Tuning an antibody to an ankyrin repeat surface

The surface this antibody covers is a mostly helical patch on an ankyrin repeat protein from Meloidogyne incognita, where a tyrosine and a leucine sit among acidic side chains and asparagines. All structures and binding effects here are computed, and none is measured.

Target sequence: MDIFMASSIGNYALVEEYILNNNELVNYKNKKGWTPIMYSAQSGNMDVCKLLLDNGANPELTNDVGKNANDLAVYWGHPPFN

Starting antibody variable domains: VH: QVQLKESGPGLVAPSQSLSITCTVSGFSLTLRSVNWVRQPPGKGLEWLGMILSAGKTNYNSALKSRLSISKDNSKSQVFLKMNSLHTDDTARYYCARLRRRKKSYWGQGTTLTVSS VL: DIQMTQSPASLSASVGETVTITCRASGNIKNNLAWYQQKQGKSPQLLVYYAKKLEDGVPSRFSGSGSGTQYSLKINSLQPEDFGSYYCQHLFTKHFTFGGGTKLEIK

Backbone model:
């Protein structure tokens, strides 16, 4: 389990623990250029998105196909945030 | 708006236990953590610990054996308990919402005096 | 636990002077550092977050600097309302410890 998976499935408590232990994770990009907030935005886990934003997540970062967190939220039918 | 307010016993004898309540408004304890901080008279600030949204706690290592933080989400209350009080535990006790990248919110604090 | 060493412990200065307060962390805190001002009898108030960013409403004569383990708060052209106590705090990981504080007094 990592912060990307925890964000994707909406495990708020686990995401909170990850960023308490290492705040640099909030904007970490995986091999596809995804950040944690991109996954929570795609899955519609808005409380996790808000947690990540409150801890310094940058929703304007883009993955390797040029999509940011808001793009992913809207594409998958979720309200935009921020 | 966001508010935090501490209430406690004011005066406690040594070797007894402390219980202080932080009542919060303007945010949900299910979505935000709360921190406890104390300040002895004329001295600096000391972080005591925190309780996360899901109830996990994290304590100052020097005080961990004597501290317990818990909460009641439905009553919007966070509780600080401390056992085996010494006169050195005399301080003003604050609850606070501390954030890395945004505004912090502090209660006005409540004074605890530990005296025989 | 990361320890914060703040200096000086006390400082006397006149209105109009520039002062600098420093904090050294025992490990790299990656700019996760806050500066607070505390007036006598009041709760601490945030001045600077993330090492260098001014909180809304804080006068521009306050500035934060540094990185890694070494951080500073600078106050240019001191005003009468700037006298009081100042604290740094790291918010990096696990235990959010404070520096020992600096009491800024009028000379």
């Amino acid at each position: 389990m990592d912060i990307f998976m925890a964000s994707s499935i909406g495990n708020y408590a686990l995401v909170e623990e990850y960023i308490l232990n290492n705040n640099e994770l909030v904007n970490y990009k995986n091999k596809k250029g995804w950040t944690p907030i991109m996954y929570s935005a795609q899955s519609g886990n808005m409380d996790v998105c808000k947690l990540l934003l409150d801890n310094g997540a940058n929703p304007e970062l883009t993955n390797d196909v040029g999509k940011n967190a808001n793009d992913l939220a809207v594409y998958w039918g979720h309200p935009p945030f921020n | 708006q966001v508010q935090l307010k501490e209430s406690g016993p004011g005066l406690v004898a040594p070797s007894q236990s402390l219980s202080i309540t932080c009542t919060v408004s303007g945010f949900s304890l299910t979505l935000r953590s709360v921190n406890w901080v104390r300040q002895p008279p004329g001295k600096g600030l000391e972080w005591l610990g925190m309780i996360l949204s899901a109830g996990k706690t994290n304590y100052n290592s020097a005080l961990k054996s004597r501290l317990s933080i818990s909460k009641d989400n439905s009553k919007s209350q966070v509780f600080l308990k401390m056992n085996s009080l010494h006169t050195d535990d005399t301080a003003r006790y604050y609850c606070a919402r501390l954030r890395r990248r945004k505004k912090s919110y502090w209660g006005q604090g409540t004074t605890l005096t530990v005296s025989s | 636990d990361i320890q914060m060493t703040q200096s000086p412990a006390s400082l006397s200065a006149s209105v109009g002077e520039t002062v600098t307060i420093t904090c050294r962390a025992s490990g790299n805190i990656k700019n996760n550092l806050a500066w607070y001002q505390q007036k006598q009898g009041k709760s601490p108030q945030l001045l600077v977050y993330y090492a260098k960013k001014l909180e809304d409403g804080v006068p521009s004569r306050f500035s934060g600097s540094g990185s890694g383990t070494q951080y500073s708060l600078k106050i240019n052209s001191l005003q009468p309302e700037d006298f009081g106590s100042y604290y740094c705090q790291h918010l990096f990981t696990k235990h959010f410890t404070f520096g020992g504080g600096t009491k800024l007094e009028i000379k």

The prefixes H: and L: mark the antibody's heavy and light chains, and unprefixed residues belong to the target. Numbering is sequential along each chain. Each variant is made from, and compared with, the best design so far, called the template.

How does changing L: lysine 94 to arginine affect binding strength? This CDR-L3 lysine hydrogen-bonds to Leu20, backbone to backbone.

Result: Predicted strength is about the same, and the template stays. Arginine bonds to Asn21 instead, apparently an even trade.

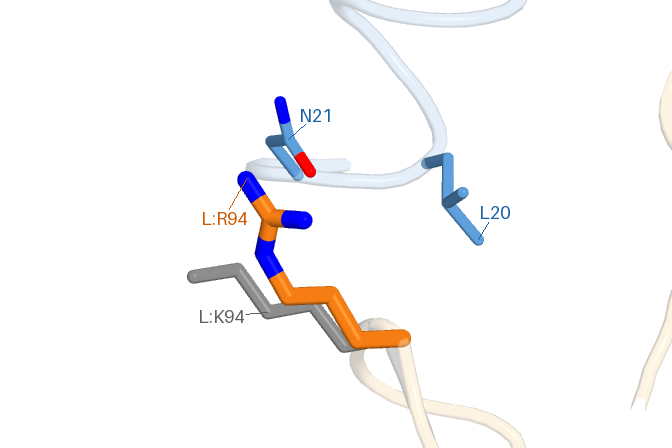
L: lysine 94 to arginine near Leu20 and Asn21, with the old side chain gray, the new one orange and target residues blue. These views use one predicted model apiece and draw its polar contacts as dashes; only those that persist from model to model count as bonds in the text.

Does H: alanine 54 to glycine favour or disfavour binding? The alanine, in CDR-H2, only grazes Ala13 and Glu16.

Result: It favours predicted binding and enters the template. Glycine is just as peripheral, but H:Leu52 now reaches Glu17. A more flexible backbone may help the loop settle.

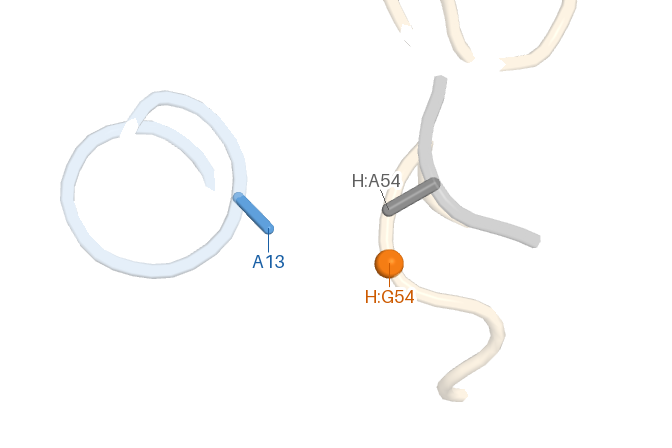
H: alanine 54 to glycine beside Ala13.

Would L: threonine 93 to serine mature affinity? This CDR-L3 threonine hydrogen-bonds to the backbones of Leu20 and Asn21.

Result: No, modelled affinity stays flat, so threonine remains. Serine loses those bonds and merely brushes Leu20, suggesting they add little here.

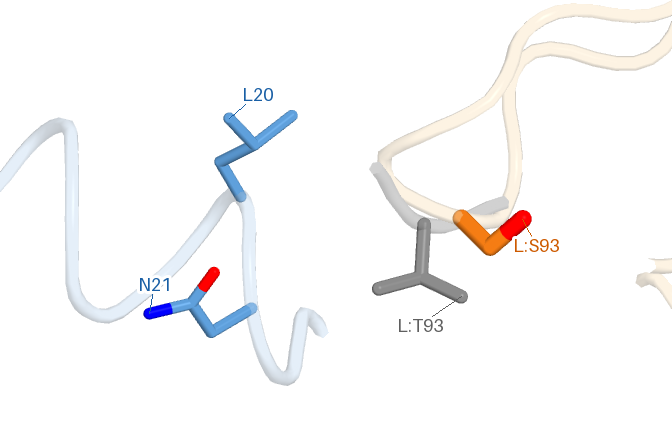
L: threonine 93 to serine beside Leu20 and Asn21.

What does H: leucine 52 to methionine do to binding strength? The leucine, in CDR-H2, rests against Glu16, Glu17 and Leu20.

Result: Predicted strength increases greatly, giving a new template. Methionine keeps Glu17 and Leu20 but leaves Glu16. H:Asn58 gains a bond to Asn21 and H:Arg100 meets Leu20, although H:Arg101 leaves Asn55 and Gly56. The unbranched, nonpolar chain may let its neighbours fit better around Leu20.

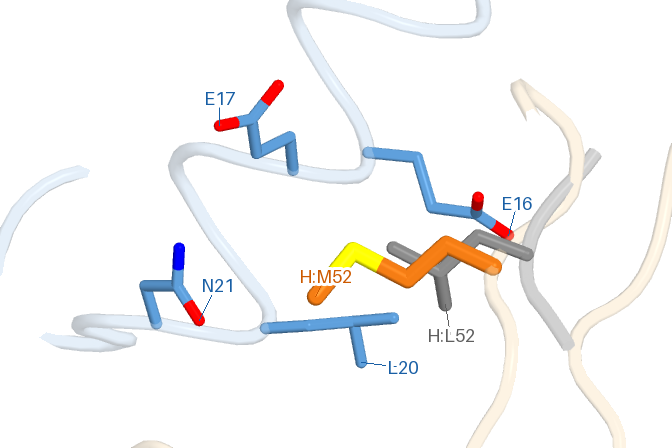
H: leucine 52 to methionine with Glu16, Glu17, Leu20 and Asn21.

Do H: asparagine 58 to histidine and L: phenylalanine 96 to isoleucine together favour binding? The CDR-H2 asparagine bonds to Asn21, and the CDR-L3 ring lightly touches Leu20.

Result: They strongly disfavour predicted binding and are dropped. No reliable binding arrangement emerges, so neither change can be singled out.

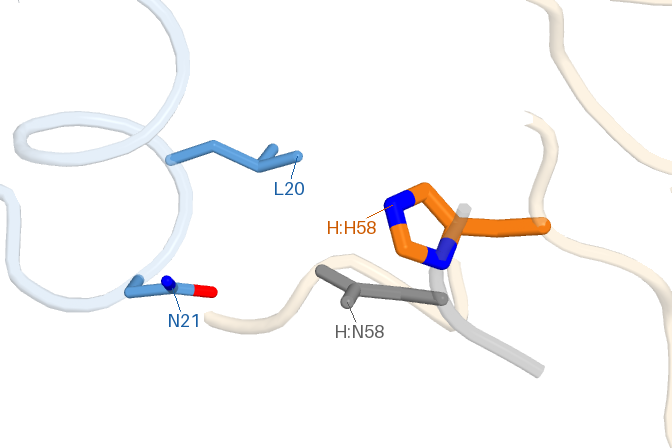
H: asparagine 58 to histidine near Leu20 and Asn21.

Would H: arginine 32 to glutamate with H: asparagine 58 to alanine mature affinity? The CDR-H1 arginine bonds to Tyr12 but lies near the similarly charged Lys50, while the asparagine bonds to Asn21.

Result: No, computed affinity stays flat, and the template holds. Glutamate only skims Glu16, and alanine makes no lasting contact. Relief of charge repulsion may offset the lost bonds.

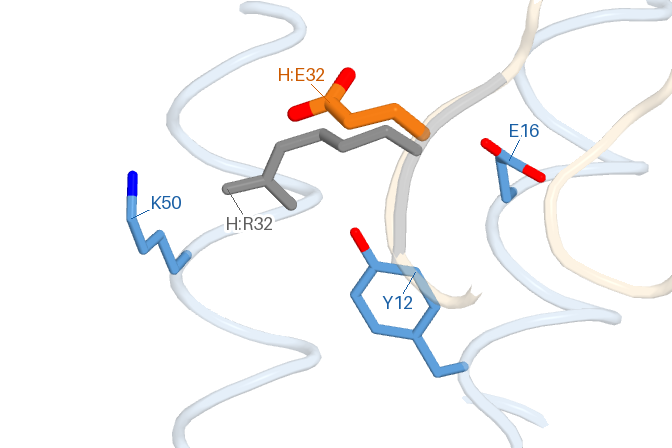
H: arginine 32 to glutamate with Tyr12, Glu16 and Lys50.

How does L: phenylalanine 92 to leucine affect binding strength? This CDR-L3 ring lies against Asn23 and Glu24.

Result: Predicted strength is essentially unaffected, so phenylalanine stays. Leucine makes a backbone bond with Asn23, which also bonds to L:Asn32, perhaps compensating for the lost packing.

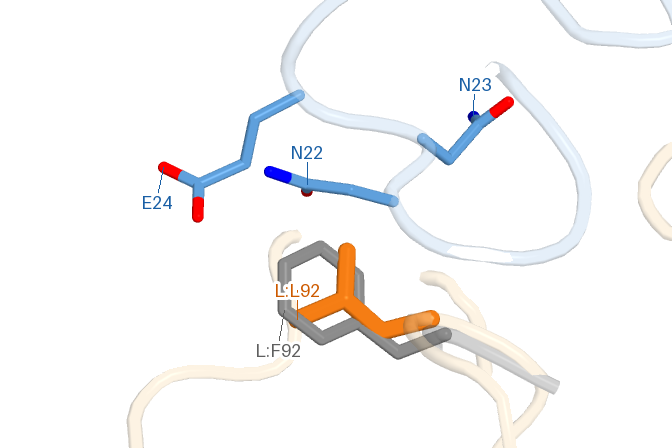
L: phenylalanine 92 to leucine beside Asn22, Asn23 and Glu24.

Does H: methionine 52 to lysine favour or disfavour binding? The methionine presses against Glu17 and Leu20.

Result: It strongly disfavours modelled binding and is discarded. The complex cannot be placed with confidence. Despite the nearby glutamates, burying a charge against Leu20 is probably costly.

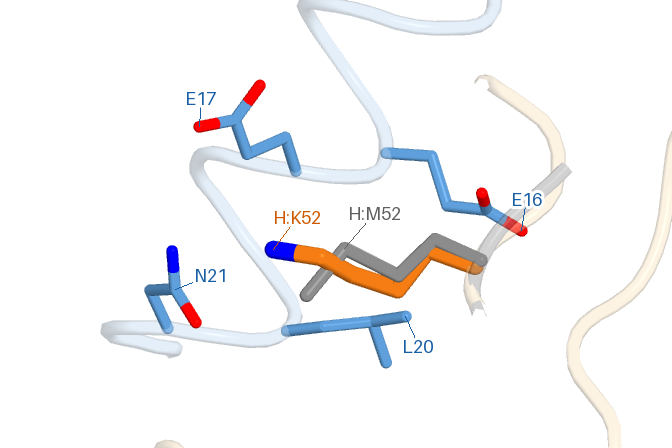
H: methionine 52 to lysine, overlaid on the template's pose, with Glu16, Glu17, Leu20 and Asn21.

Is L: phenylalanine 96 to leucine an affinity-maturing change? The ring makes only glancing contact with Leu20.

Result: No, it sharply erodes predicted affinity, and the ring stays. Leucine has no steady contact, H:Met50 loses Leu20, and H:Asn58 loses Asn21. The ring may brace these heavy-chain neighbours.

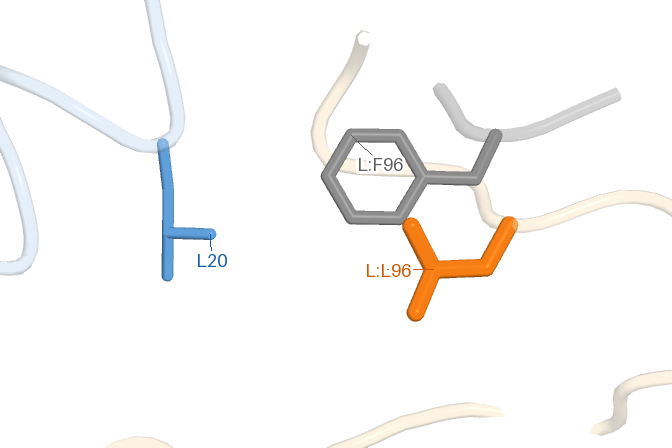
L: phenylalanine 96 to leucine near Leu20.

What do H: methionine 52 to leucine and L: phenylalanine 96 to tryptophan do to binding strength? Methionine contacts Glu17 and Leu20, and phenylalanine grazes Leu20.

Result: Computed strength decreases, so neither is kept. Tryptophan sits against Leu20 and leucine regains Glu16, but H:Asn58 loses Asn21 and H:Arg100 loses Leu20. Those contacts arrived with methionine, hinting that its removal contributes.

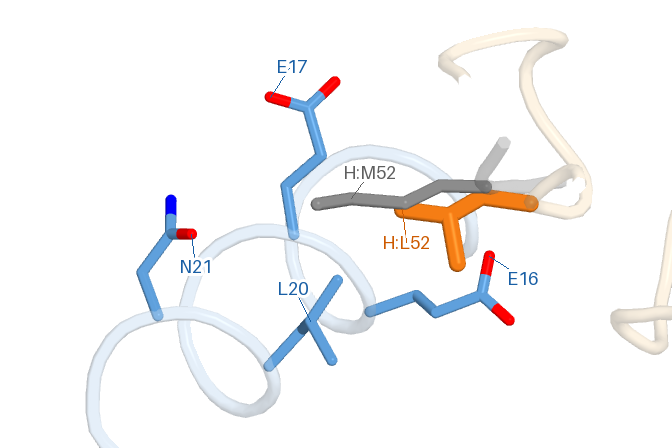
H: methionine 52 to leucine with Glu16, Glu17, Leu20 and Asn21.

Do H: leucine 31 to glutamine and H: arginine 101 to asparagine favour binding? The CDR-H1 leucine holds Tyr12 through packing and a backbone bond, and the CDR-H3 arginine leans on Asp54.

Result: They favour predicted binding, and both join the template. Glutamine preserves the Tyr12 contacts. Asparagine bonds to the backbones of Leu53 and Asp54 and nestles against Asp54 and Gly56, while H:Arg99 gains a salt bridge to Asp54. A short polar residue may suit this helix end, though the credit belongs to the pair.

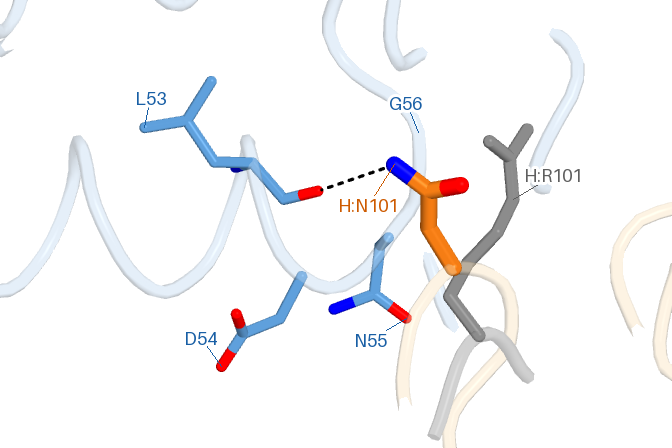
H: arginine 101 to asparagine with Leu53, Asp54, Asn55 and Gly56.

Would H: methionine 52 to valine with H: serine 53 to phenylalanine mature affinity? Methionine covers Glu17 and Leu20, while serine touches Tyr12 and bonds to Glu16 through both backbone and hydroxyl.

Result: No, predicted affinity erodes severely, and the template stands. No dependable pose is found. Valine may be too short or the ring too bulky.

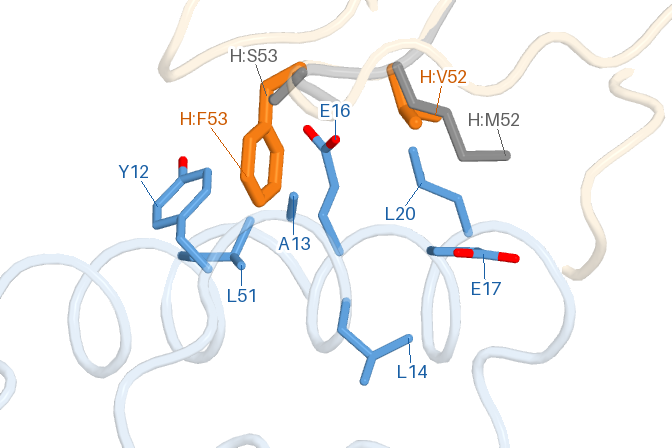
H: serine 53 to phenylalanine and H: methionine 52 to valine, overlaid on the template's pose, near Tyr12, Glu16, Glu17 and Leu20.

How does H: lysine 102 to serine affect binding strength? This CDR-H3 lysine lies against Asp54 and forms a salt bridge with it.

Result: Modelled strength increases, and serine is carried forward. It still touches Asp54, which now pairs with H:Arg32 and loses its bridge to H:Arg99. Thinning a crowd of positive charges may help.

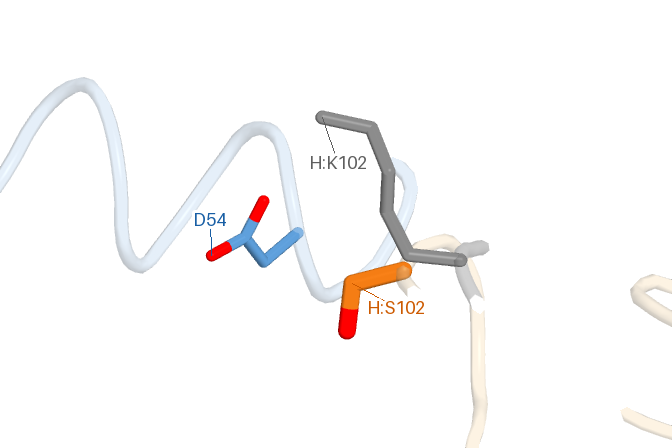
H: lysine 102 to serine beside Asp54.

Does H: methionine 52 to leucine, on its own, favour binding in this template? Methionine still meets Glu17 and Leu20.

Result: It strongly disfavours predicted binding, so methionine stays. Leucine again adds Glu16, while H:Asn58 loses Asn21 and H:Arg100 loses Leu20. Its branched shape seems to disturb the surrounding fit.

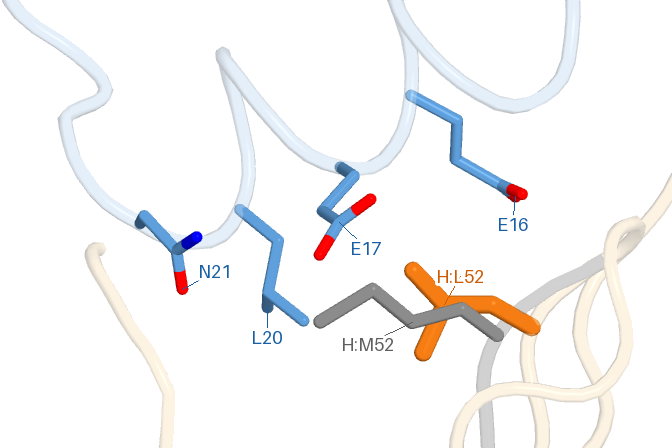
H: methionine 52 to leucine among Glu16, Glu17, Leu20 and Asn21.

Would H: arginine 32 to tyrosine with L: threonine 93 to serine mature affinity? The arginine bridges to Asp54 close to Lys50, and the threonine now rests on Asn21 and Asn22.

Result: Yes, the pair matures predicted affinity and enters the template. Tyrosine brushes Glu16 and Lys50, serine bonds to the Asn23 backbone, and H:Arg99 recovers its Asp54 bridge, though H:Arg100 loses bonds to Asn23 and Asn55. Less repulsion from Lys50 is plausible, but serine's neutral showing in an earlier template does not rule out a role here.

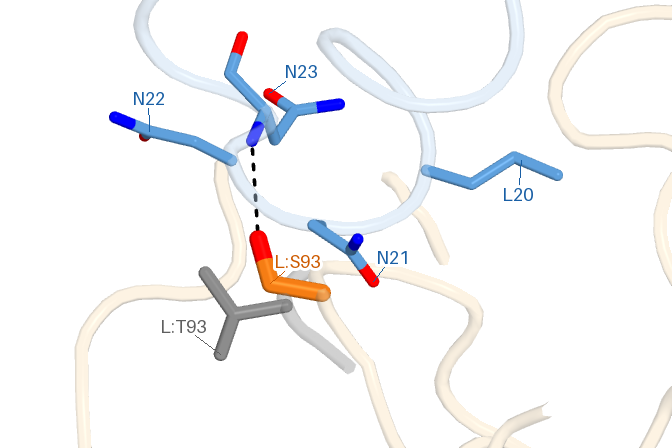
L: threonine 93 to serine with Leu20, Asn21, Asn22 and Asn23.

What does H: serine 53 to tyrosine do to binding strength? This CDR-H2 serine tucks against Tyr12 and hydrogen-bonds to Glu16.

Result: Computed strength decreases steeply, and serine is retained. The variant has no trustworthy pose. A large ring probably cannot fit where the small hydroxyl reaches Glu16.

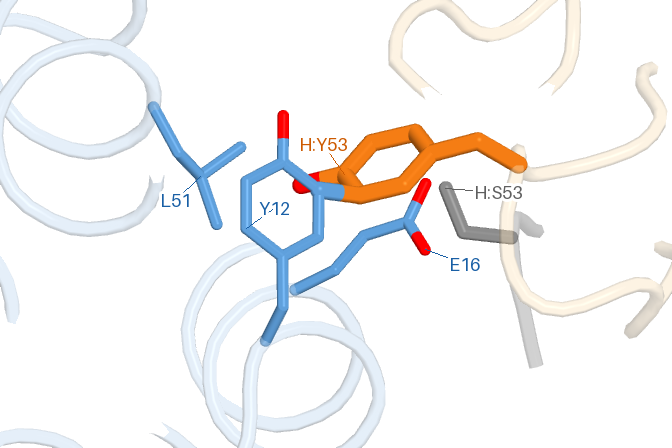
H: serine 53 to tyrosine near Tyr12, Glu16 and Leu51.

Do H: glutamine 31 to arginine and H: asparagine 58 to tyrosine favour binding? Glutamine holds Tyr12, and asparagine bonds to Asn21.

Result: They disfavour predicted binding and are set aside. Arginine keeps Tyr12 and adds a salt bridge to Asp47. Tyrosine gives up Asn21 to lie against Leu20, which H:Arg100 no longer contacts. Disruption around Leu20 may outweigh the new bridge, though neither change is tested alone.

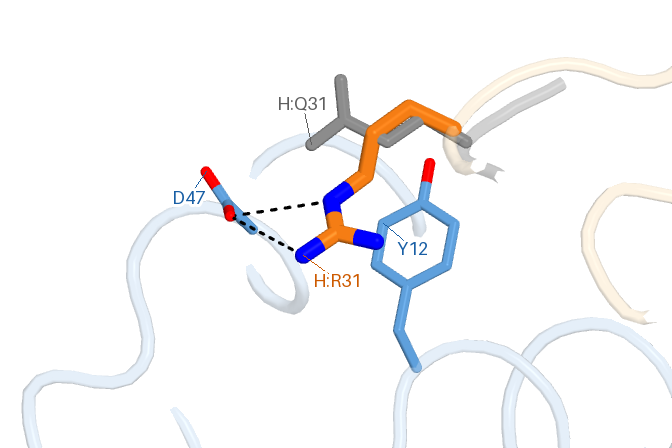
H: glutamine 31 to arginine beside Tyr12 and Asp47.

The best design carries H:Gln31, H:Tyr32, H:Met52, H:Gly54, H:Asn101, H:Ser102 and L:Ser93, and is predicted to bind far better than the start, with a confidently modelled interface.

Final sequence: VH: QVQLKESGPGLVAPSQSLSITCTVSGFSLTQYSVNWVRQPPGKGLEWLGMIMSGGKTNYNSALKSRLSISKDNSKSQVFLKMNSLHTDDTARYYCARLRRNSKSYWGQGTTLTVSS VL: DIQMTQSPASLSASVGETVTITCRASGNIKNNLAWYQQKQGKSPQLLVYYAKKLEDGVPSRFSGSGSGTQYSLKINSLQPEDFGSYYCQHLFSKHFTFGGGTKLEIK

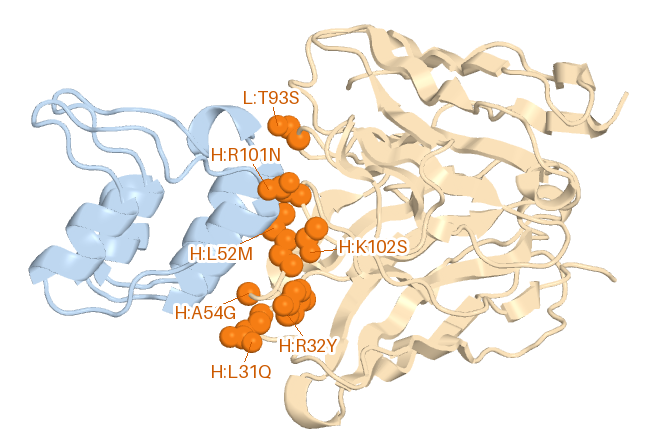
The whole final complex, with the target pale blue, the antibody pale orange and side chains that differ from the start as orange spheres.

So what does this target want? The predictions favour a well-fitted nonpolar cradle for Leu20, built from flexible H:Met52, H:Met50 and aromatic L:Phe96, with H:Arg100 alongside. They favour small, polar H:Ser53 at Tyr12 and Glu16, followed by glycine. Around Asp54 they prefer short, neutral H:Asn101 and H:Ser102, leaving the salt bridge to H:Arg99. H:Gln31 on Tyr12, H:Asn58 on Asn21 and L:Lys30 on Glu24 round out the interface.

The predictions argue against branching or charge in place of H:Met52, a ring in place of H:Ser53, and a smaller aliphatic residue in place of L:Phe96. Rings replacing H:Asn58 also look risky, although they appear only in paired changes. Acidic as this surface is, its predicted preferences follow shape more closely than added positive charge.